Scientist: The target is a GDSL-like Lipase/Acylhydrolase family protein from Geodermatophilus africanus: MDAALTGVAERLTTILGALVDAAVRDTEVVVTTYYNPIGSCVLGQRNPAAPRIADVGLEGGSIPGVLTLTAGLNDVIREVAAGTGAQVAELYGELGPGQYIGGEDCLHPNAAGHVRIAELLYATLAH

The starting nanobody, numbered sequentially along its chain, is: QVQLVESGGGVVQTGDSLMLSCTVSGHTSSIAATGWFRQTPRKQREFVAAIFSLGGGPIYGNSVKGRFTVSRDNAKNMVYLRMNSLKPEDTAVYFCAVVLEVDGNLRIPENYDYWGQGTQVTVSS

A model of the two together, with the target as the first chain:
């Protein structure tokens, strides 16, 4: 595993483990997976490989001659959350092109995107 | 097919330290996490500690936090439990266990796929 992802796994385990251990009865601890906004911003529009590289970083996989990653950031989040007893709200793959700010912003959802995230969080907590 | 053997148990005094080892053999590359549990007669198995194969840091049971440390040596296919500041209440049979896929809370013994036979730790007053 990449040294950066090993560090994320270690720190996330500490944080989520502590939160679950401290949680009072009926309190739930939730962590989200990351969505991929790159296809909706100038970086992805100018370089068609950029969204695919980001997907490999998030979900693992291979781009021949470029990158191979056995486990991505979201795999770390899912595994650590399960093992510590936290729940996962899946955001990866759940936002569409109209739900990102876009343009020069390669990170943030727009207002509709925030509504979608709230819906996904609510669904996770409801069941 | 994974086999687990615990070792390092014994009789010690209150305040002593002891290190347990879990030797893992067979299909070790498929192991996603390793846990330590302990059991006294007539009680359910108590969660002690767990560690991810991903390199994630450990999880500890509340009764052992700050006193016990779990670690692993991937080259030797071994997982260790270092127990410091031992108390009579730590007297138990200690088991190691592994999961092939982490899809549930590692504090719950029913989520584990393979178990060792256990090693006795006795802490005298």
């Amino acid at each position: 595993m990449d040294a950066a992802l090993t560090g994320v796994a270690e720190r996330l385990t500490t944080i989520l483990g502590a939160l679950v251990d401290a949680a009072v009865r009926d309190t739930e601890v939730v962590v989200t997976t990351y969505y991929n906004p790159i296809g909706s911003c100038v970086l992805g529009q100018r370089n068609p490989a950029a969204p695919r590289i980001a997907d490999v970083g998030l979900e693992g996989g291979s781009i021949p001659g470029v990158l191979t990653l056995t486990a991505g950031l979201n795999d770390v989040i899912r595994e650590v959350a399960a093992g510590t007893g936290a729940q996962v709200a899946e955001l990866y793959g759940e936002l569409g092109p109209g739900q990102y700010i876009g343009g020069e912003d390669c990170l943030h959802p727009n207002a509709a995107g925030h509504v979608r995230i709230a819906e996904l969080l609510y669904a996770t907590l409801a069941h | 097919q994974v086999q687990l053997v615990e070792s390092g148990g014994g009789v010690v005094q209150t305040g002593d330290s002891l290190m347990l080892s879990c030797t893992v053999s067979g299909h070790t590359s498929s192991i996603a996490a390793t846990g330590w549990f302990r059991q006294t007669p007539r009680k359910q198995r108590e969660f002690v500690a767990a560690i991810f194969s991903l390199g994630g840091g450990p999880i500890y049971g509340n009764s052992v936090k700050g006193r016990f440390t779990v670690s692993r040596d991937n080259a030797k296919n071994m997982v260790y439990l270092r127990m410091n500041s031992l108390k009579p209440e730590d007297t138990a049979v200690y088991f190691c266990a592994v999961v092939l896929e982490v899809d549930g809370n590692l504090r719950i013994p029913e989520n584990y796929d393979y178990w060792g036979q256990g090693t006795q730790v006795t802490v005298s007053s």

Every gain, loss or lack of change discussed here, like every structure, is computed rather than measured.

What do the CDR3 substitutions E101P and V102I do?

Colleague: The calculation disfavors them. In the starting binder, E101 has no steady target contact, while V102 packs against target E79 and A82. The variant has no reliable pose, so its contacts are unknown. Proline restricts the backbone and might distort the loop.

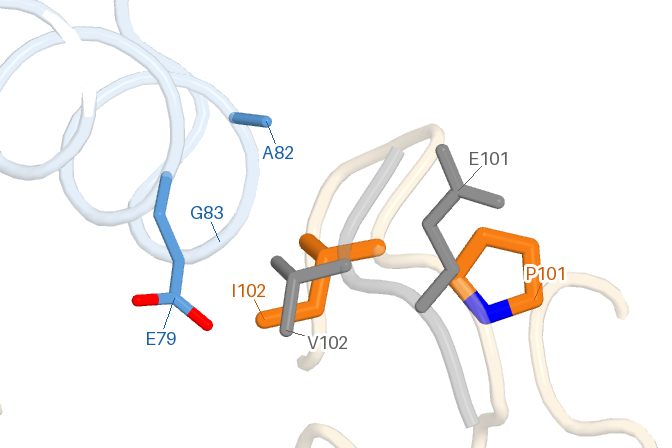
V102I and E101P near target E79, A82 and G83, with old side chains gray, new ones orange and target residues blue. Only one of the repeated predictions is pictured each time, with dashes for its possible hydrogen bonds; some don't hold up in repeat predictions, and the text doesn't count them.

Scientist: How about G55D in CDR2 with L106N in CDR3?

Colleague: That step is computed to be strongly unfavorable. Binder G55 grazes target T6 and E10, where aspartate could meet charge repulsion. L106 packs on target G83 and shares a backbone hydrogen bond with it, and polar asparagine may cover that surface poorly. With no dependable pose, both are inferences.

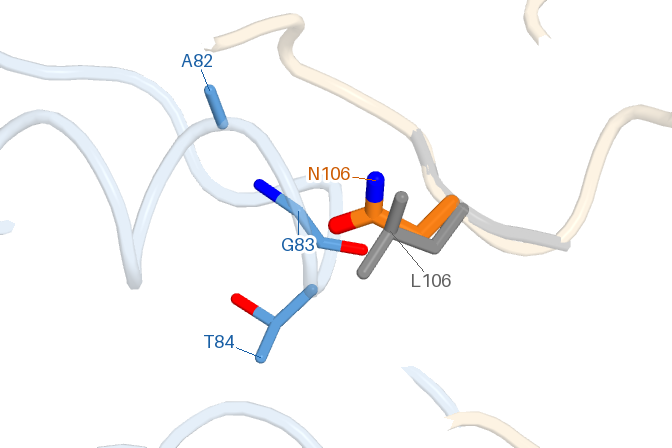
L106N overlaid on the parent pose, near target A82, G83 and T84.

Scientist: And E101P with V102L?

Colleague: The pair is strongly disfavored, and cannot be placed with confidence. It differs from the first step only at binder position 102, so alongside P101, leucine fares worse than isoleucine. Perhaps a beta-branched side chain fits better against target E79 and A82.

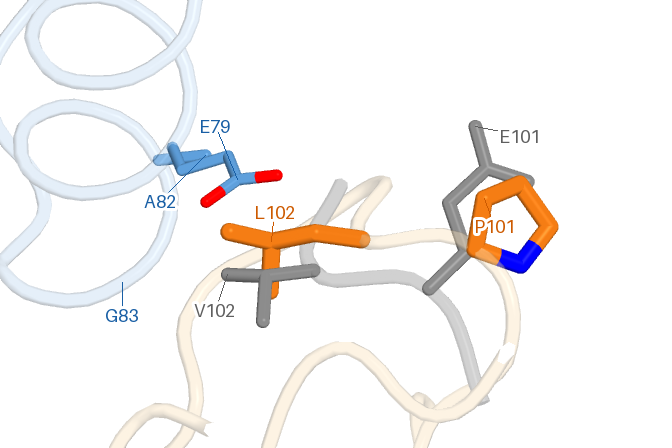
V102L and E101P beside target E79, A82 and G83.

Scientist: What if V102I accompanies S53K in CDR2?

Colleague: The calculation favors this, and it becomes the parent sequence, the design that edits now build on. Binder I102 keeps valine's packing on target E79 and A82, with one more carbon. Neither serine nor lysine at 53 makes steady contact, and binder I59 loses its packing on target T84. These contacts don't explain the gain or assign credit, though the result casts suspicion on the proline in the first step.

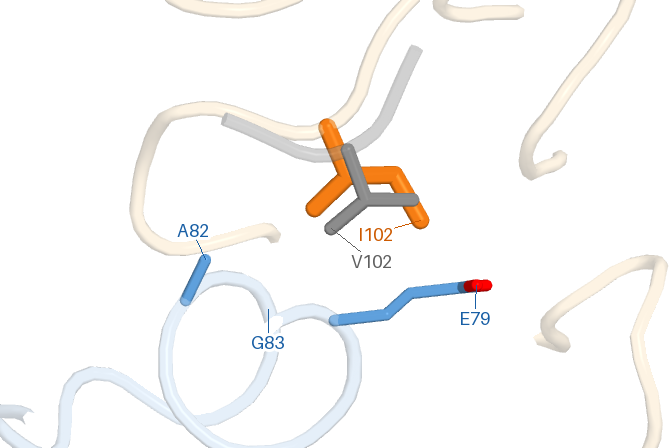
V102I beside target E79, A82 and G83.

Scientist: What about L106Q and R107K in CDR3?

Colleague: They are heavily disfavored, leaving no trustworthy pose. The parent's R107 forms a salt bridge with target D21 and hydrogen bonds to the backbone of target G17 and T84. Lysine keeps the charge but lacks the branched guanidinium group that can serve several partners. Glutamine also makes the side chain over target G83 polar, so either could be responsible.

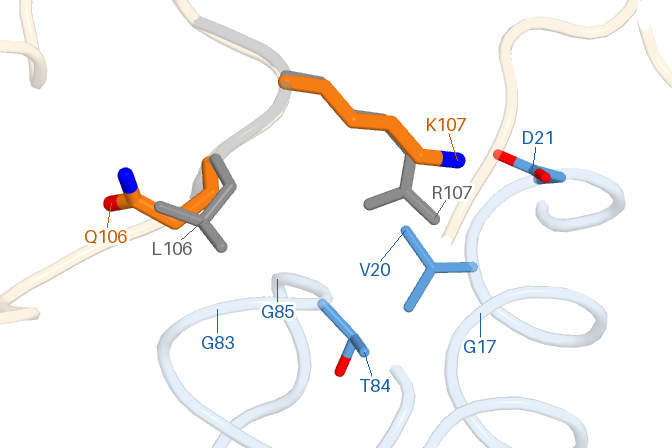
R107K and L106Q overlaid on the parent pose, near target G17, D21, G83 and T84.

Scientist: Suppose R107H is paired with F52R in CDR2?

Colleague: This is computed to be very unfavorable, and the binder's placement becomes uncertain. Binder F52 lies against target V80 and G83, a nonpolar patch that probably suits a ring better than a charge. Histidine at 107 is shorter than arginine and mostly neutral, a poor prospect for bridging to target D21.

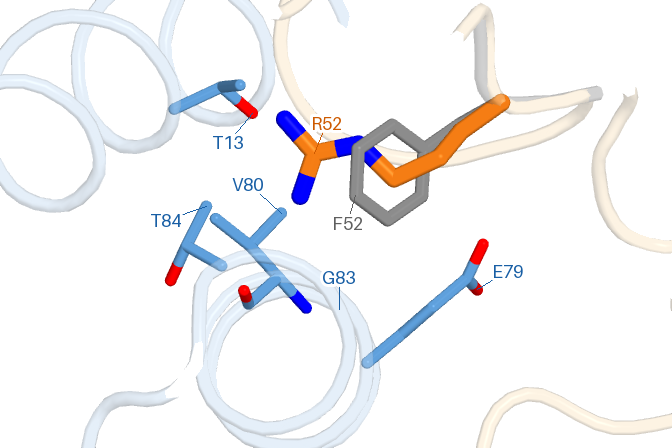
F52R overlaid on the parent pose, near target T13, V80 and G83.

Scientist: How do D103V and L106H fare in CDR3?

Colleague: The calculation strongly disfavors them and finds no reliable pose. Binder D103 only brushes target A82, so its contacts explain little. Histidine puts a polar ring where L106 covers target G83, which may spoil that close fit.

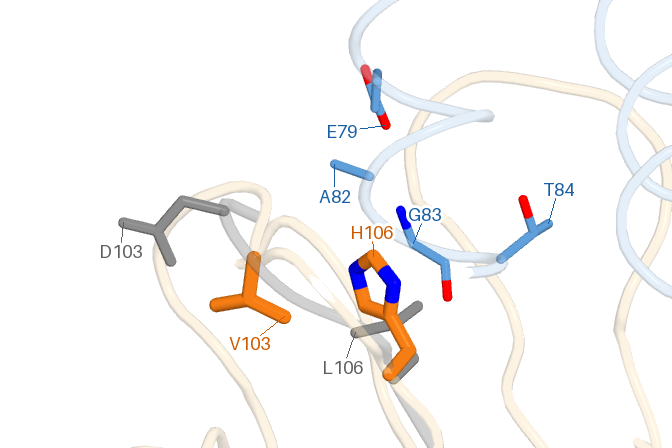
L106H and D103V overlaid on the parent pose, near target A82, G83 and T84.

Scientist: And G57P with P58R in CDR2?

Colleague: That combination is strongly disfavored too. The backbone of binder G57 hydrogen bonds to target T13, which P58 touches lightly. Replacing flexible glycine with proline and removing the neighboring proline could reshape the loop, though the variant's pose is too uncertain to tell.

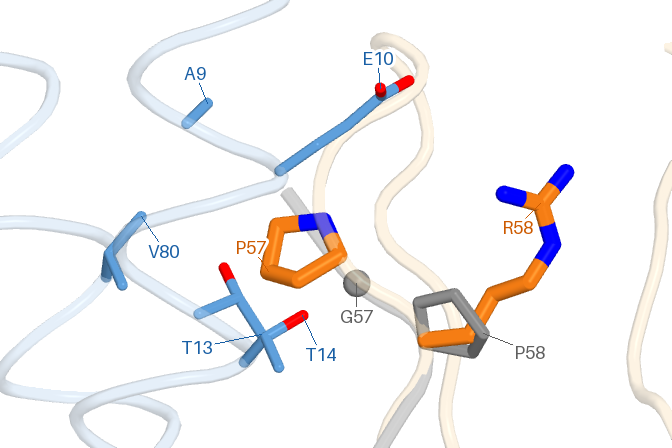
G57P and P58R overlaid on the parent pose, near target A9, E10 and T13.

Scientist: What happens with F52I and I59T, also in CDR2?

Colleague: They are computed to be highly unfavorable, with no dependable pose. Isoleucine stays hydrophobic but lacks the flat face that binder F52 offers target V80 and G83. Threonine shrinks I59, which skims target T13, G83 and T84. Together they may leave this patch poorly covered.

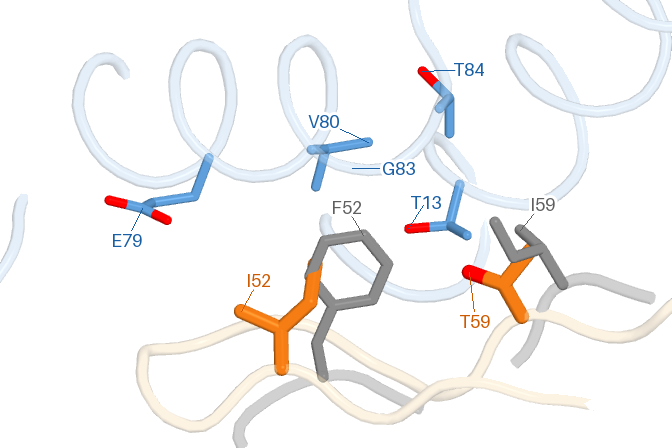
F52I and I59T near target T13, V80, G83 and T84.

Scientist: Then F52H with L106Y?

Colleague: The calculation disfavors this by a wide margin, and no clear pose emerges. Both parent residues pack on target G83, whose lack of a side chain allows a close approach. A smaller, polar ring at 52 and a bulkier one at 106 could each upset that fit.

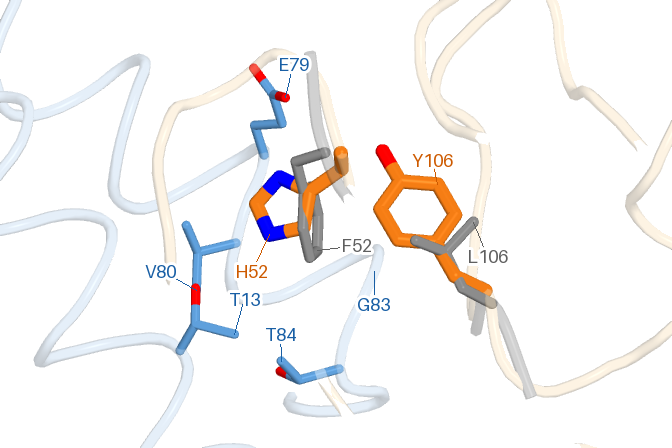
F52H and L106Y overlaid on the parent pose, near target V80, G83 and T84.

Scientist: What about F52L with N105R in CDR3?

Colleague: This step is strongly disfavored and has no reliable pose. Binder N105 makes a backbone hydrogen bond with target A82 and rests on target G85. Arginine could keep that bond in principle, but may be awkwardly long at this helix end. Leucine meanwhile removes the aromatic ring at 52.

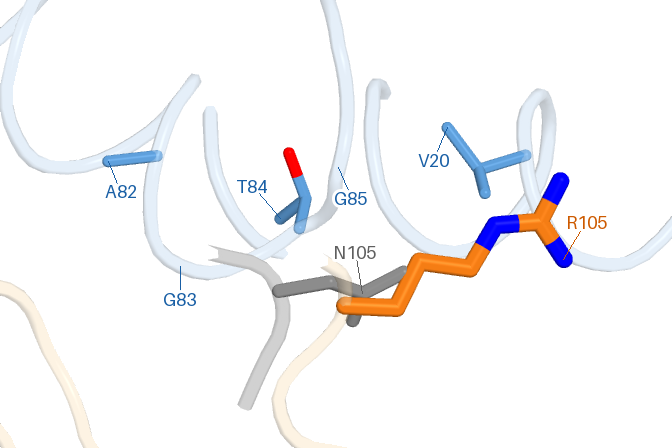
N105R near target A82, G83 and G85.

Scientist: How does L54I do with G55D in CDR2?

Colleague: The pair is computed to be very unfavorable, its placement unresolved. Binder L54 packs on target E79, and isoleucine shifts its branch toward the backbone. G55 lies close to target T6, A9 and E10, so aspartate may again bring crowding or repulsion, although no step tests it alone.

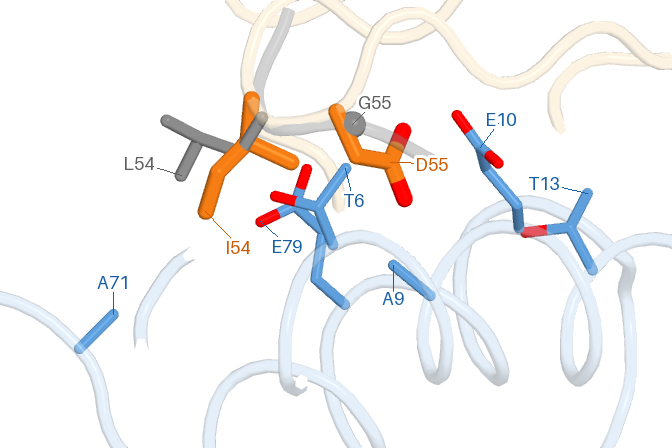
G55D and L54I overlaid on the parent pose, near target T6, A9, E10 and E79.

Scientist: And A32R in CDR1 with G56M in CDR2?

Colleague: These are disfavored by the calculation. Binder A32 scarcely reaches target E79, whereas R32 forms a salt bridge with it. G56 grazes target A9 and T13, while M56 packs on A9 and V80. The added contacts don't explain the decline; loop strain or the cost of burying charge might outweigh them.

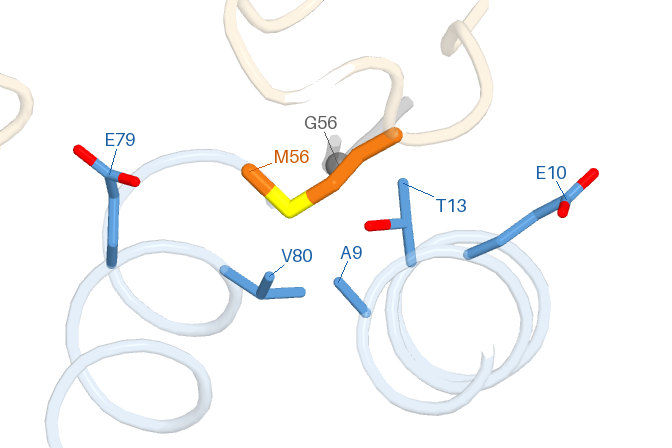
G56M near target A9, T13 and V80.

Scientist: What do G57N and R107Y give?

Colleague: A strongly unfavorable computed result, with no trustworthy pose. Tyrosine cannot reproduce binder R107's salt bridge to target D21. Asparagine also adds a side chain where the backbone of G57 bonds to target T13, so both loops may be disturbed.

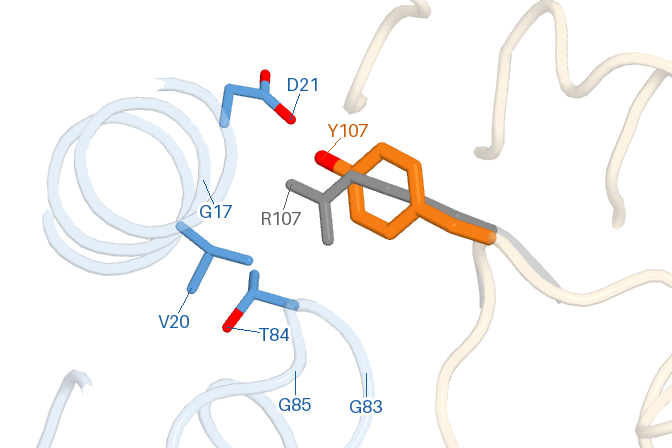
R107Y overlaid on the parent pose, near target G17, V20, D21 and T84.

Scientist: How about F52S with N105Y?

Colleague: The calculation heavily disfavors them and cannot settle on a pose. Serine is probably too small to cover target V80 and G83, while tyrosine may crowd the spot where binder N105 meets target A82 and G85.

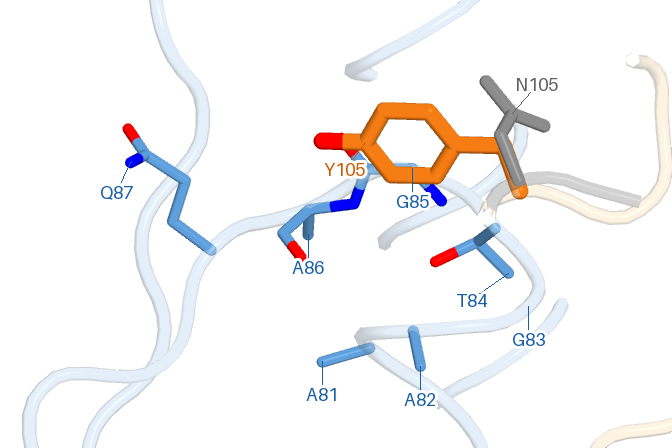
N105Y overlaid on the parent pose, near target A82, G83 and G85.

Scientist: And F52L with I102L?

Colleague: This is computed to be highly unfavorable, again without a reliable pose. Both substitutions stay hydrophobic, but the binder loses its ring against target V80 and G83 and its beta branch against target E79 and A82. Shape seems to matter at one or both sites.

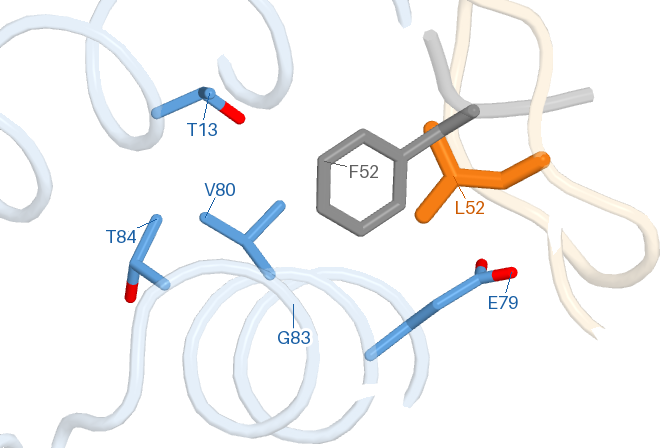
F52L near target T13, V80 and G83.

Scientist: What about P58T in CDR2 and L100V in CDR3?

Colleague: The calculation strongly favors them, and both enter the parent sequence. Binder T58 only brushes target T13, as proline does, and neither residue at 100 has steady target contact. Elsewhere, binder F52 gains packing on target T84, and L54 on target A9 and V76. A freer backbone at 58 or a smaller side chain at 100 may let the loops settle better, but their contributions can't be separated.

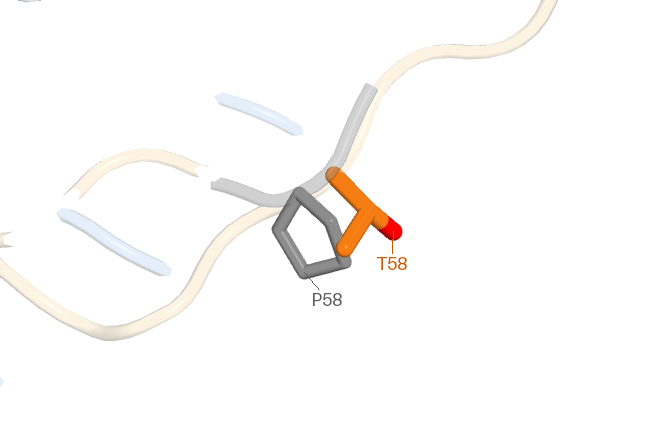
P58T, with no target residue close enough to be drawn.

Scientist: From there, what do F52S and G57N do?

Colleague: They are strongly disfavored, leaving the pose undetermined. Binder F52 now packs on target T13, G83 and T84, which serine is unlikely to span. G57 sits lightly against target E10 and T13, where asparagine may not fit.

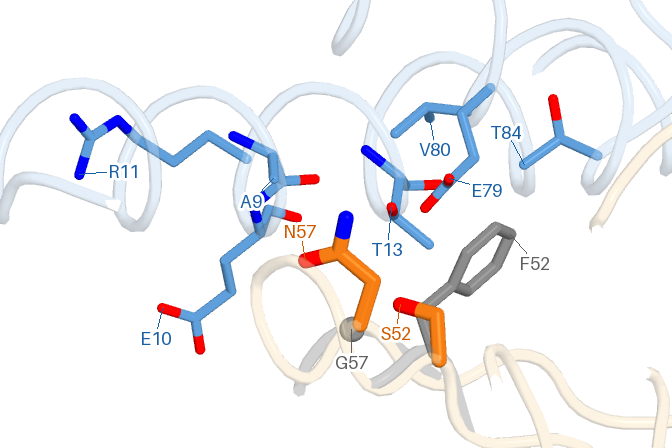
F52S and G57N overlaid on the parent pose, near target E10, T13 and T84.

Scientist: Which design is best overall?

Colleague: The one carrying S53K, P58T, L100V and V102I. It has a confidently predicted interface and is strongly favored over the start: QVQLVESGGGVVQTGDSLMLSCTVSGHTSSIAATGWFRQTPRKQREFVAAIFKLGGGTIYGNSVKGRFTVSRDNAKNMVYLRMNSLKPEDTAVYFCAVVVEIDGNLRIPENYDYWGQGTQVTVSS

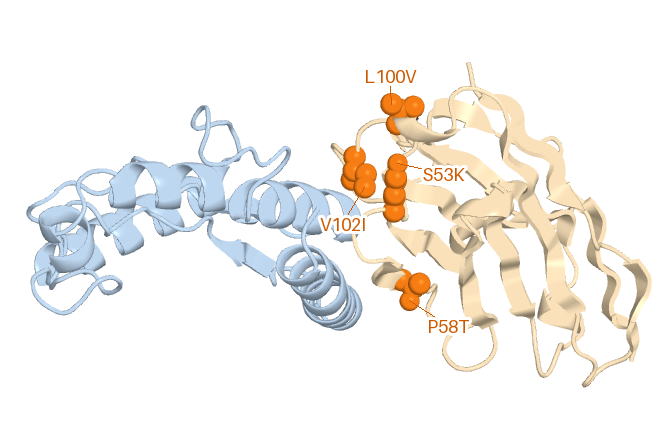
The whole final complex, with the target pale blue, the binder pale orange and side chains that differ from the start as orange spheres.

Scientist: What does this target want from a binder?

Colleague: The predictions favor close coverage of the helix end around target G83. In CDR2, that means aromatic F52 over target T13, G83 and T84, with hydrophobic L54 on target M1, A9 and V76. In CDR3, beta-branched I102 meets target E79 and A82, while compact N105 and aliphatic L106 hydrogen bond through their backbones to target A82 and G83. Target D21 takes positive partners, binder R107 and framework K65, and the arginine also packs on target V20 and bonds to the backbone of target G17 and T84.

The calculations argue against replacing binder F52, N105, L106 or R107, adding side chains to glycines 55 to 57, or putting proline at 101 or leucine at 102. Because substitutions come in pairs, these warnings are inferences. The favored steps keep the main contact chemistry and include changes beside it, while extra contacts alone do not ensure a predicted gain.